# Designing a minibinder against a HicB antitoxin

The starting design is a helical minibinder of 81 residues that does not settle into any reliable position on its target. That target is a type II toxin-antitoxin system HicB family antitoxin from Legionellaceae, possibly a single domain of it. All structures and effects on binding here are a model's predictions, not measurements.

Target: MNPMKLTAVIEQDEFGFSAYIEQISGINTQGDDLNEVRDNLKEALSIIADIKGIHDYKITKEVIIDKSSSIHQTSRES

Starting design: SRIKRIIDEAHEELSKESPDKEKVKRIHDEATEVFEELEKKEDITRLERLFILFAGNLRRAAESARSKEFLIGFVEILRAN

Backbone model:
Amino acid sequence: MNPMKLTAVIEQDEFGFSAYIEQISGINTQGDDLNEVRDNLKEALSIIADIKGIHDYKITKEVIIDKSSSIHQTSRES
Amino acid sequence: SRIKRIIDEAHEELSKESPDKEKVKRIHDEATEVFEELEKKEDITRLERLFILFAGNLRRAAESARSKEFLIGFVEILRAN
Repeated sequence: MNPMKLTAVIEQDEFGFSAYIEQISGINTQGDDLNEVRDNLKEALSIIADIKGIHDYKITKEVIIDKSSSIHQTSRES
Repeated sequence: SRIKRIIDEAHEELSKESPDKEKVKRIHDEATEVFEELEKKEDITRLERLFILFAGNLRRAAESARSKEFLIGFVEILRAN
């Protein structure tokens, strides 16, 4: 099986965190901290993927973009 | 139902070329009331959980044009289900 490989994009600004799945539109969330936004994104992904009939997928990459005080990016592989 | 009305109202406003940020905020306030009611239920459905996530996203849409585009896809999924 070749699971659909997904990238989580997480953006931080002075108001909090937002995150979305790059490859599937409509899957986006917010949170007050990094763990919260990750959990929310995974829950939204689980629900929306099921609705769309996508059952074989995996988040294989996470990109963290920090916009809060200076431009500053962190890439993380999962 | 109240959830359906909130979703329909959000869809209409977010589909506009230039959504009114003040109206989007009011829709978020309504969604927050429903969110608080849903928190009291033990057996909420997956769609109700998705609505809770939508309510959080709506606050950010009131502050940013970019979030509107991601929100409209979310709203369309909620309306279809």

Each mutant is made from the best design so far and compared with it. Residues belong to the binder unless marked as the target's.

## Helices 3 and 4 and the loop between

What does Arg46→Lys/Glu63→Lys do, in helix 3 and the following loop?

Prediction: Computed binding stays about level. One edit keeps a positive charge and the other reverses a negative one, but the binder still has no dependable placement, so there are no contacts to compare. The starting design stays.

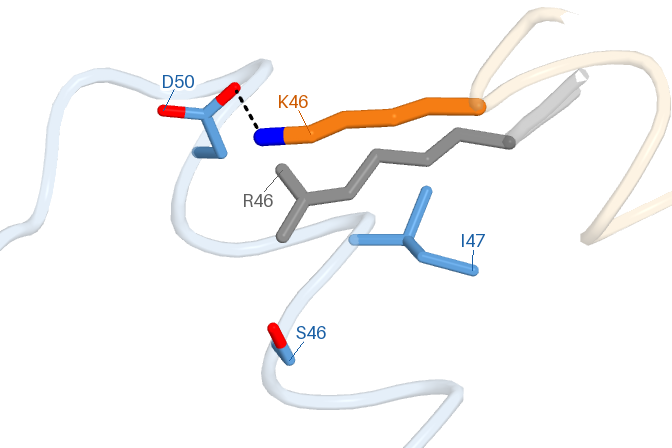
Arg46→Lys with target Ser46, Ile47 and Asp50, showing the old side chain in gray, the new one in orange and target residues in blue. Throughout, dashed lines are the polar contacts of just the one model drawn; only those that persist from model to model count as bonds in the text.

What happens with Glu63→Tyr/Arg66→Glu/Phe70→Arg, in that loop and helix 4?

Prediction: Computed binding goes up, and all three edits are kept. The binder now has a defined position. Tyr63 rests against target Phe15. Arg70 forms a salt bridge with target Glu11, packs on target Tyr20 and makes a backbone hydrogen bond with target Asn28, although it lies near the positive target Lys67. Glu66 pairs with that lysine but sits close to the negative target Glu11. Charge pairing may help locate the binder, though this mutant cannot apportion the credit.

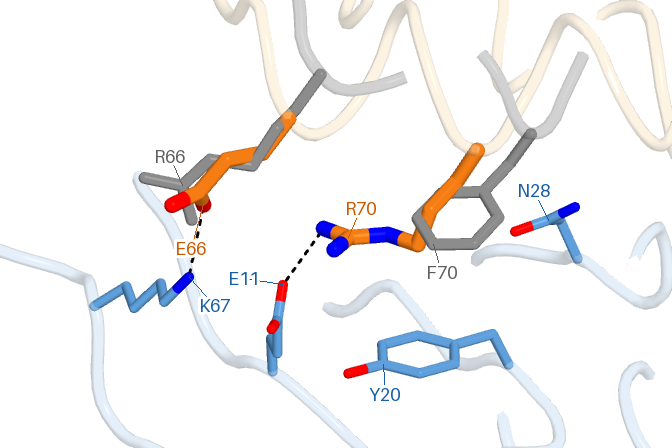
Phe70→Arg and Arg66→Glu with target Glu11, Tyr20, Asn28 and Lys67.

How does Arg46→His/Gly56→Pro/Asn57→Gln, all in helix 3, fare?

Prediction: Computed binding rises, making this the best design so far. Position 46 trades a salt bridge with target Asp50 for packing on target Ile47. Pro56 leans on target Gln30, which glycine only grazed. Asn57 lay against target Thr29 and Gln30, whereas the longer Gln57 packs on target Asn28 and Thr29 and hydrogen-bonds to the backbone of that asparagine. Arg60 also gains a hydrogen bond to target Gln30. Any of these changes could contribute.

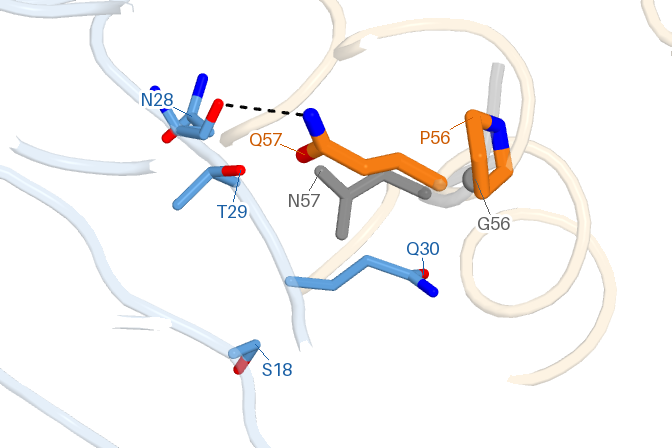
Asn57→Gln and Gly56→Pro with target Asn28, Thr29 and Gln30.

What is the effect of Tyr63→Asp in the loop?

Prediction: There is little change in computed binding, and Tyr63 stays. By now the tyrosine only brushes target Phe15, as does aspartate, while Gln57 picks up packing on target Gln30. So slight a touch seems not to require a ring.

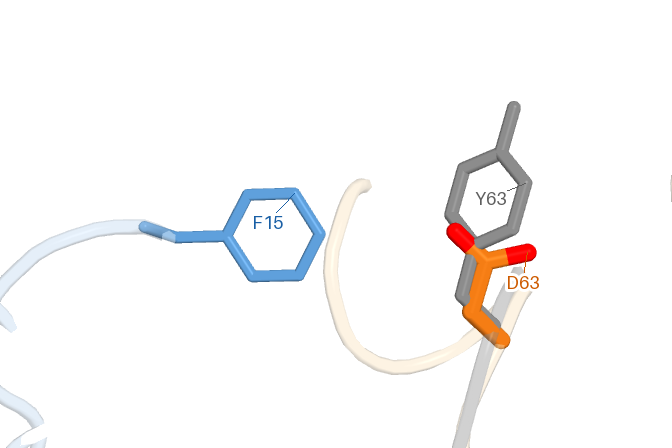
Tyr63→Asp with target Phe15.

What follows from Gln57→Val in helix 3?

Prediction: Computed binding goes down sharply, so Gln57 is retained. Glutamine reached the backbone of target Asn28 and packed on target Asn28 and Thr29; with valine, the whole binder's placement becomes uncertain. Valine cannot hydrogen-bond through its side chain, and its branched shape suits helices poorly. Since asparagine also supported a docked binder, this site probably favors a polar amide.

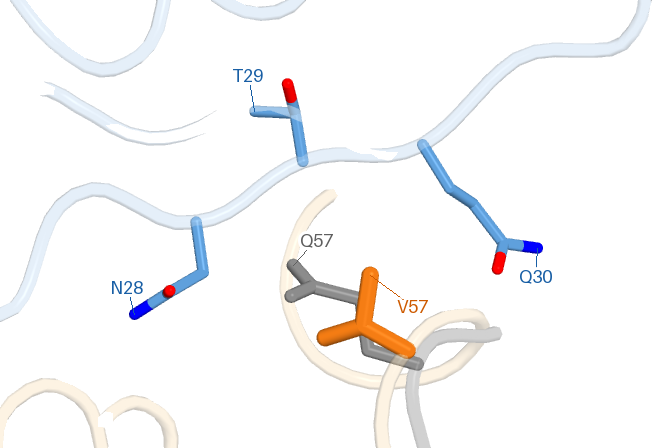
Gln57→Val with target Asn28, Thr29 and Gln30.

## Along helix 4

What does Glu66→Ser do?

Prediction: Computed binding holds roughly steady, and the edit is not adopted. Serine makes no lasting contact, giving up both the attraction to target Lys67 and the repulsion from target Glu11. The two may roughly cancel. Elsewhere, Gln57 gains packing on target Gln30.

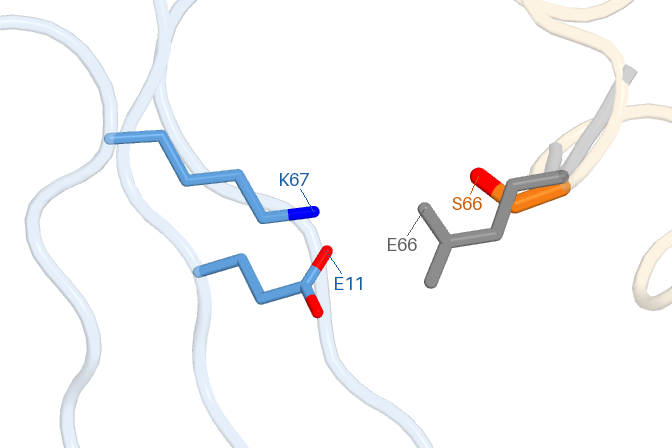
Glu66→Ser with target Glu11 and Lys67.

How does the isomer swap Ile77→Leu turn out?

Prediction: Computed binding goes down, and Ile77 stays. Both side chains pack on target Gly26, Ile48 and Lys52, so the contacts do not explain the loss. Isoleucine's branching may simply fit this spot better.

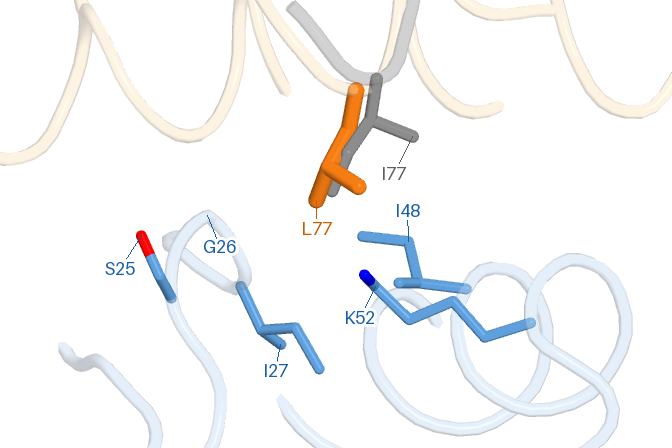
Ile77→Leu with target Gly26, Ile48 and Lys52.

What comes of Ser67→Phe?

Prediction: Up goes computed binding, and Phe67 is carried forward. Serine had no consistent partner, but the ring reaches Ser18 on a target strand. Gln57 adds packing on target Gln30, while Arg60 loses its hydrogen bond to that residue and its packing on target Phe15. Covering the strand with a broad side chain plausibly outweighs those losses.

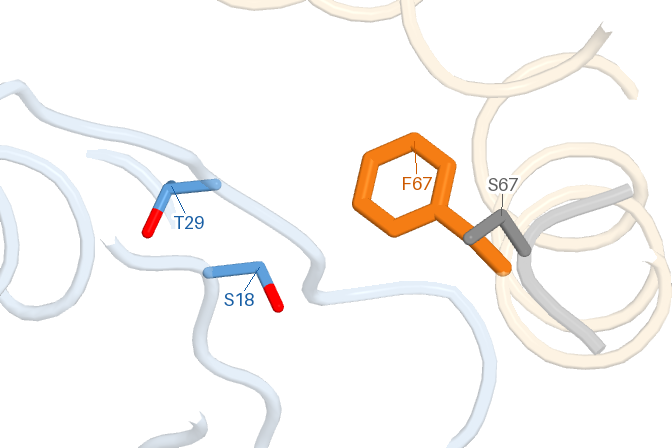
Ser67→Phe with target Ser18 and Thr29.

What happens with Arg70→Tyr/Leu71→Met?

Prediction: Computed binding drops steeply, and neither edit is kept. The binder no longer docks reliably. Arg70 had paired with target Glu11 and packed on target Tyr20, while Leu71 only skimmed target Asn28. The lost charge is the likelier cause, but the paired edits leave that open.

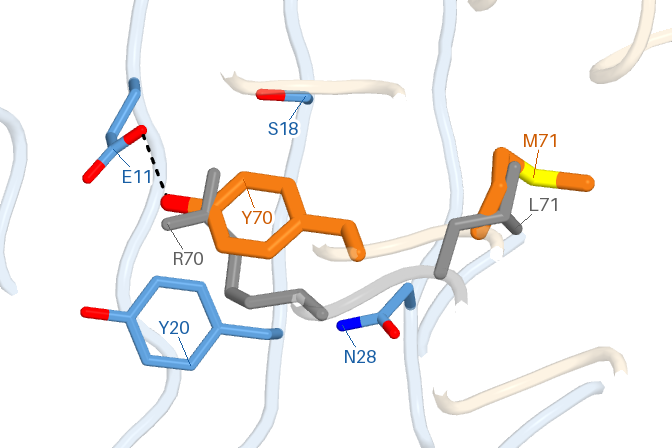
Arg70→Tyr/Leu71→Met with target Glu11, Ser18, Tyr20 and Asn28.

And Arg70→Phe alone, restoring the starting residue?

Prediction: Computed binding goes far down, so Arg70 remains. Even with Leu71 untouched, the binder has no settled position. A ring could in principle pack on target Tyr20, but it offers target Glu11 no countercharge, which suggests that the salt bridge matters.

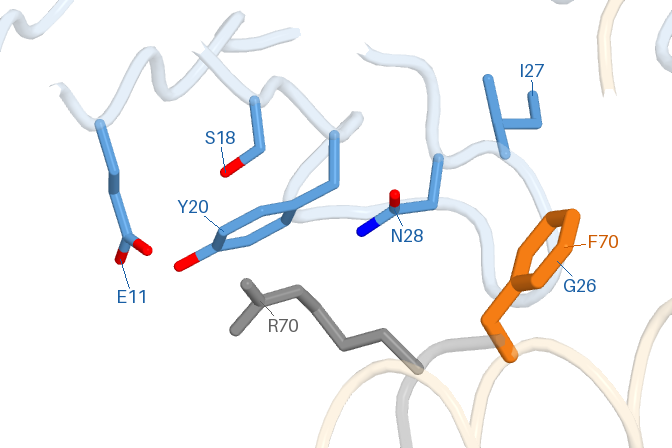
Arg70→Phe with target Glu11, Tyr20 and Asn28.

What is the result of Phe67→Thr?

Prediction: Computed binding falls, and Phe67 stays. Like serine before it, threonine makes no steady contact, so the packing on target Ser18 disappears. Arg60 recovers its contacts with target Phe15 and Gln30, but Arg70 comes near the like-charged target Lys67. Small side chains appear to lack the reach needed here.

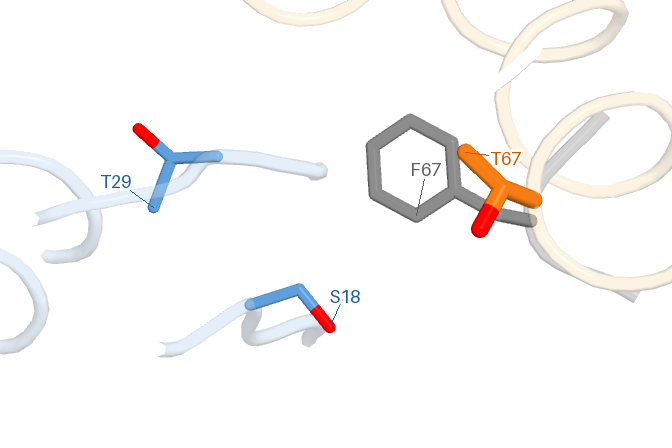
Phe67→Thr with target Ser18 and Thr29.

## Facing the target's helices and strands

How does Leu53→Ser/Gln57→Gly/Phe67→Ile, across helices 3 and 4, fare?

Prediction: There is a large fall in computed binding, and all three edits are dropped. Leu53 had packed on the target's helical residues Asn40, Glu43 and Ala44. Gln57 had bonded to the backbone of target Asn28 and lain against target Thr29 and Gln30, and Phe67 had covered target Ser18. With all three side chains smaller, no reliable placement remains, and no single edit can be blamed.

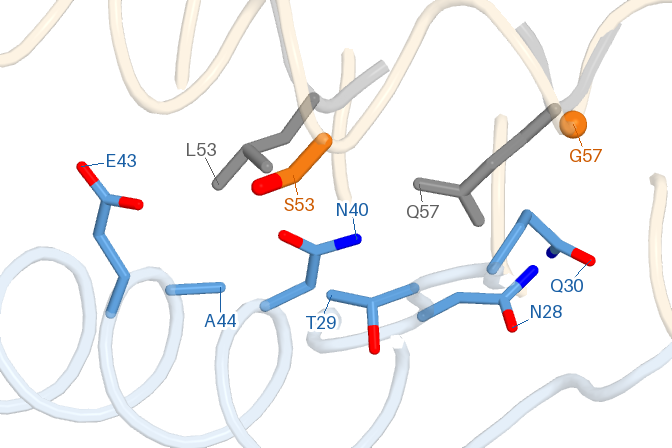
Leu53→Ser and Gln57→Gly with target Asn28, Thr29, Gln30, Asn40, Glu43 and Ala44.

What does Asn81→Gln do at the binder's C-terminus?

Prediction: Computed binding goes up, and Gln81 joins the best design so far. Both amides pack on target Ile51, so the differences lie elsewhere: His46 gains a hydrogen bond to target Asp50, and Phe74 shifts from target Asn28 to target Ile48. The longer side chain may let the binder sit better against the target's helical surface.

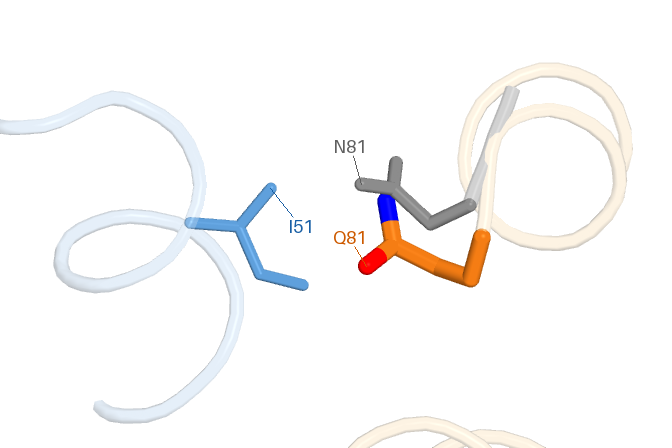
Asn81→Gln with target Ile51.

What about Arg70→Val in helix 4?

Prediction: Computed binding goes down a long way, and Arg70 is retained. Valine still packs on target Asn28 but loses arginine's hydrogen bond to it, the salt bridge with target Glu11 and the packing on target Tyr20. Phe67 also comes off target Ser18. Along with the aromatic replacements, this points to a need for both length and positive charge.

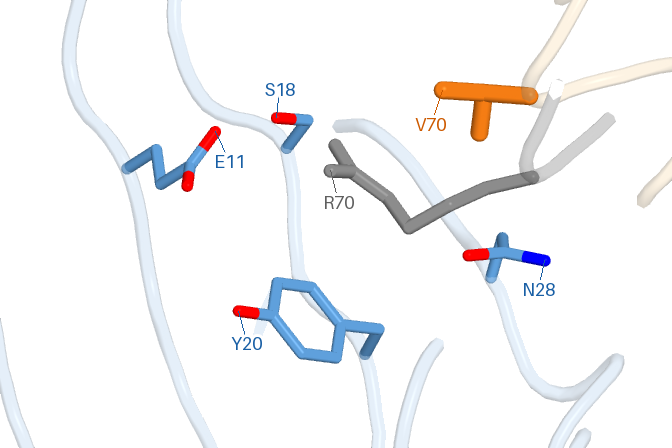
Arg70→Val with target Glu11, Ser18, Tyr20 and Asn28.

## In and around the interface

What follows from Phe35→Ala/Gly73→Ala, in helices 2 and 4?

Prediction: Computed binding climbs, and both alanines are kept. Position 35 has no steady target contact before or after, and position 73 only grazes target Gly26 either way. Pro56 regains packing on target Gln30. Alanine favors helices more than glycine does, which might steady helix 4, but neither edit is tested alone.

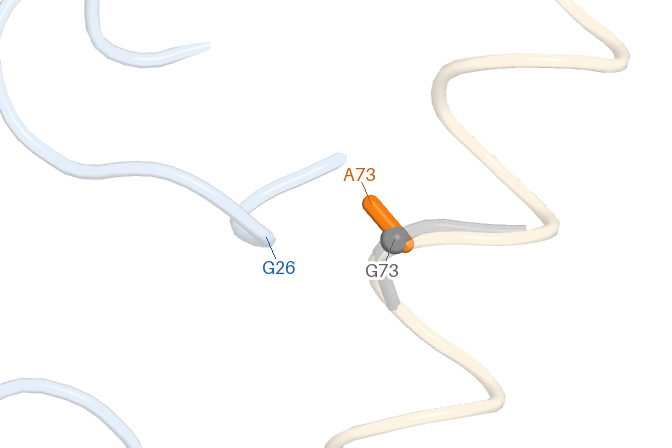
Gly73→Ala with target Gly26.

What is the effect of Phe67→Met in helix 4?

Prediction: Computed binding goes down, leaving Phe67 in place. Methionine also packs on target Ser18, so reach alone seems insufficient. Other contacts rearrange: His46 and Gln57 lose hydrogen bonds to target Asp50 and Asn28 respectively, though Gln57 gains packing on the latter. Arg60 moves from target Gln30 to target Ser18, and Arg59 meets target Phe15. A rigid ring may hold the interface in register better than a flexible chain.

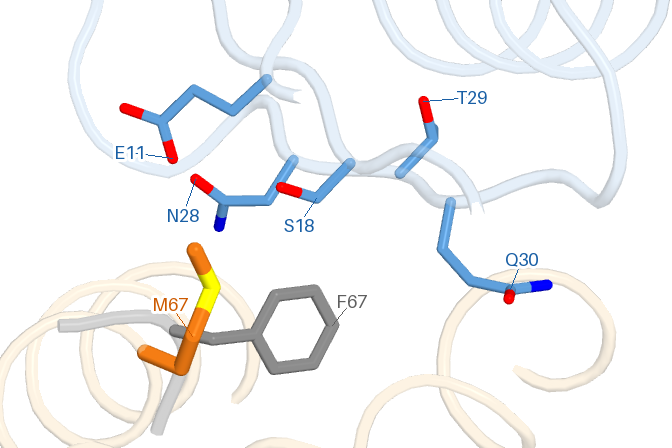
Phe67→Met with target Ser18, Asn28, Thr29 and Gln30.

How does Ile44→Lys, in the loop before helix 3, turn out?

Prediction: Computed binding goes up, and Lys44 is kept. Neither residue touches the target consistently, so contacts offer no explanation. Lysine may suit an exposed loop better than a hydrophobic side chain does.

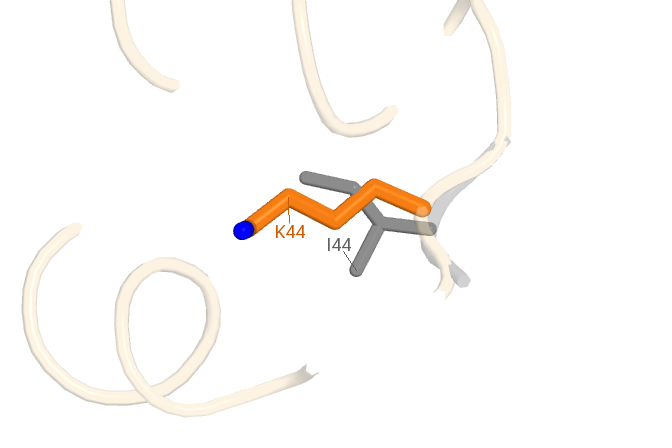
Ile44→Lys, with no target residue close enough to be drawn.

## What this target wants from a binder

The Ile44→Lys mutant is the best design overall, with computed binding far above that of the start and a confidently predicted interface.

Final design: SRIKRIIDEAHEELSKESPDKEKVKRIHDEATEVAEELEKKEDKTHLERLFILFAPQLRRAAYSAEFKERLIAFVEILRAQ

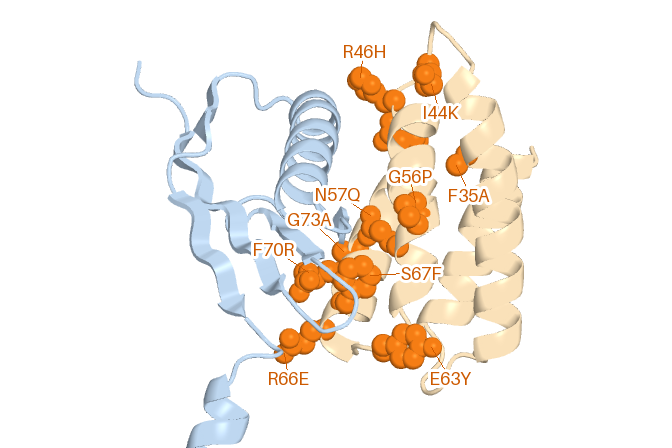
The whole final complex, with the target in pale blue, the binder in pale orange and side chains that differ from the start as orange spheres.

The predictions favor a binder whose helices 3 and 4 span the target's strands and helical surface. On the strand side, they favor a long, positive arginine at 70 for target Glu11, Tyr20 and Asn28, a glutamine at 57 to hydrogen-bond with target Asn28, and a phenylalanine at 67 over target Ser18. Arg59 and Arg60 add salt bridges to target Asp32 and Asp13 respectively, though neither was edited.

On the helical side, the modelled contacts are largely hydrophobic: Leu50, Leu53, Phe74 and Ile77 cover a patch that includes target Ala44, Ile47 and Ile48. Around them, His46 bonds to target Asp50, Arg49 pairs with target Glu43, and Gln81, preferred to asparagine, rests on target Ile51.

Positions 63 and 66 appear tolerant. The predictions argue most strongly against aromatic or short hydrophobic residues at 70 and valine at 57, and also against small or flexible side chains at 67 and leucine at 77.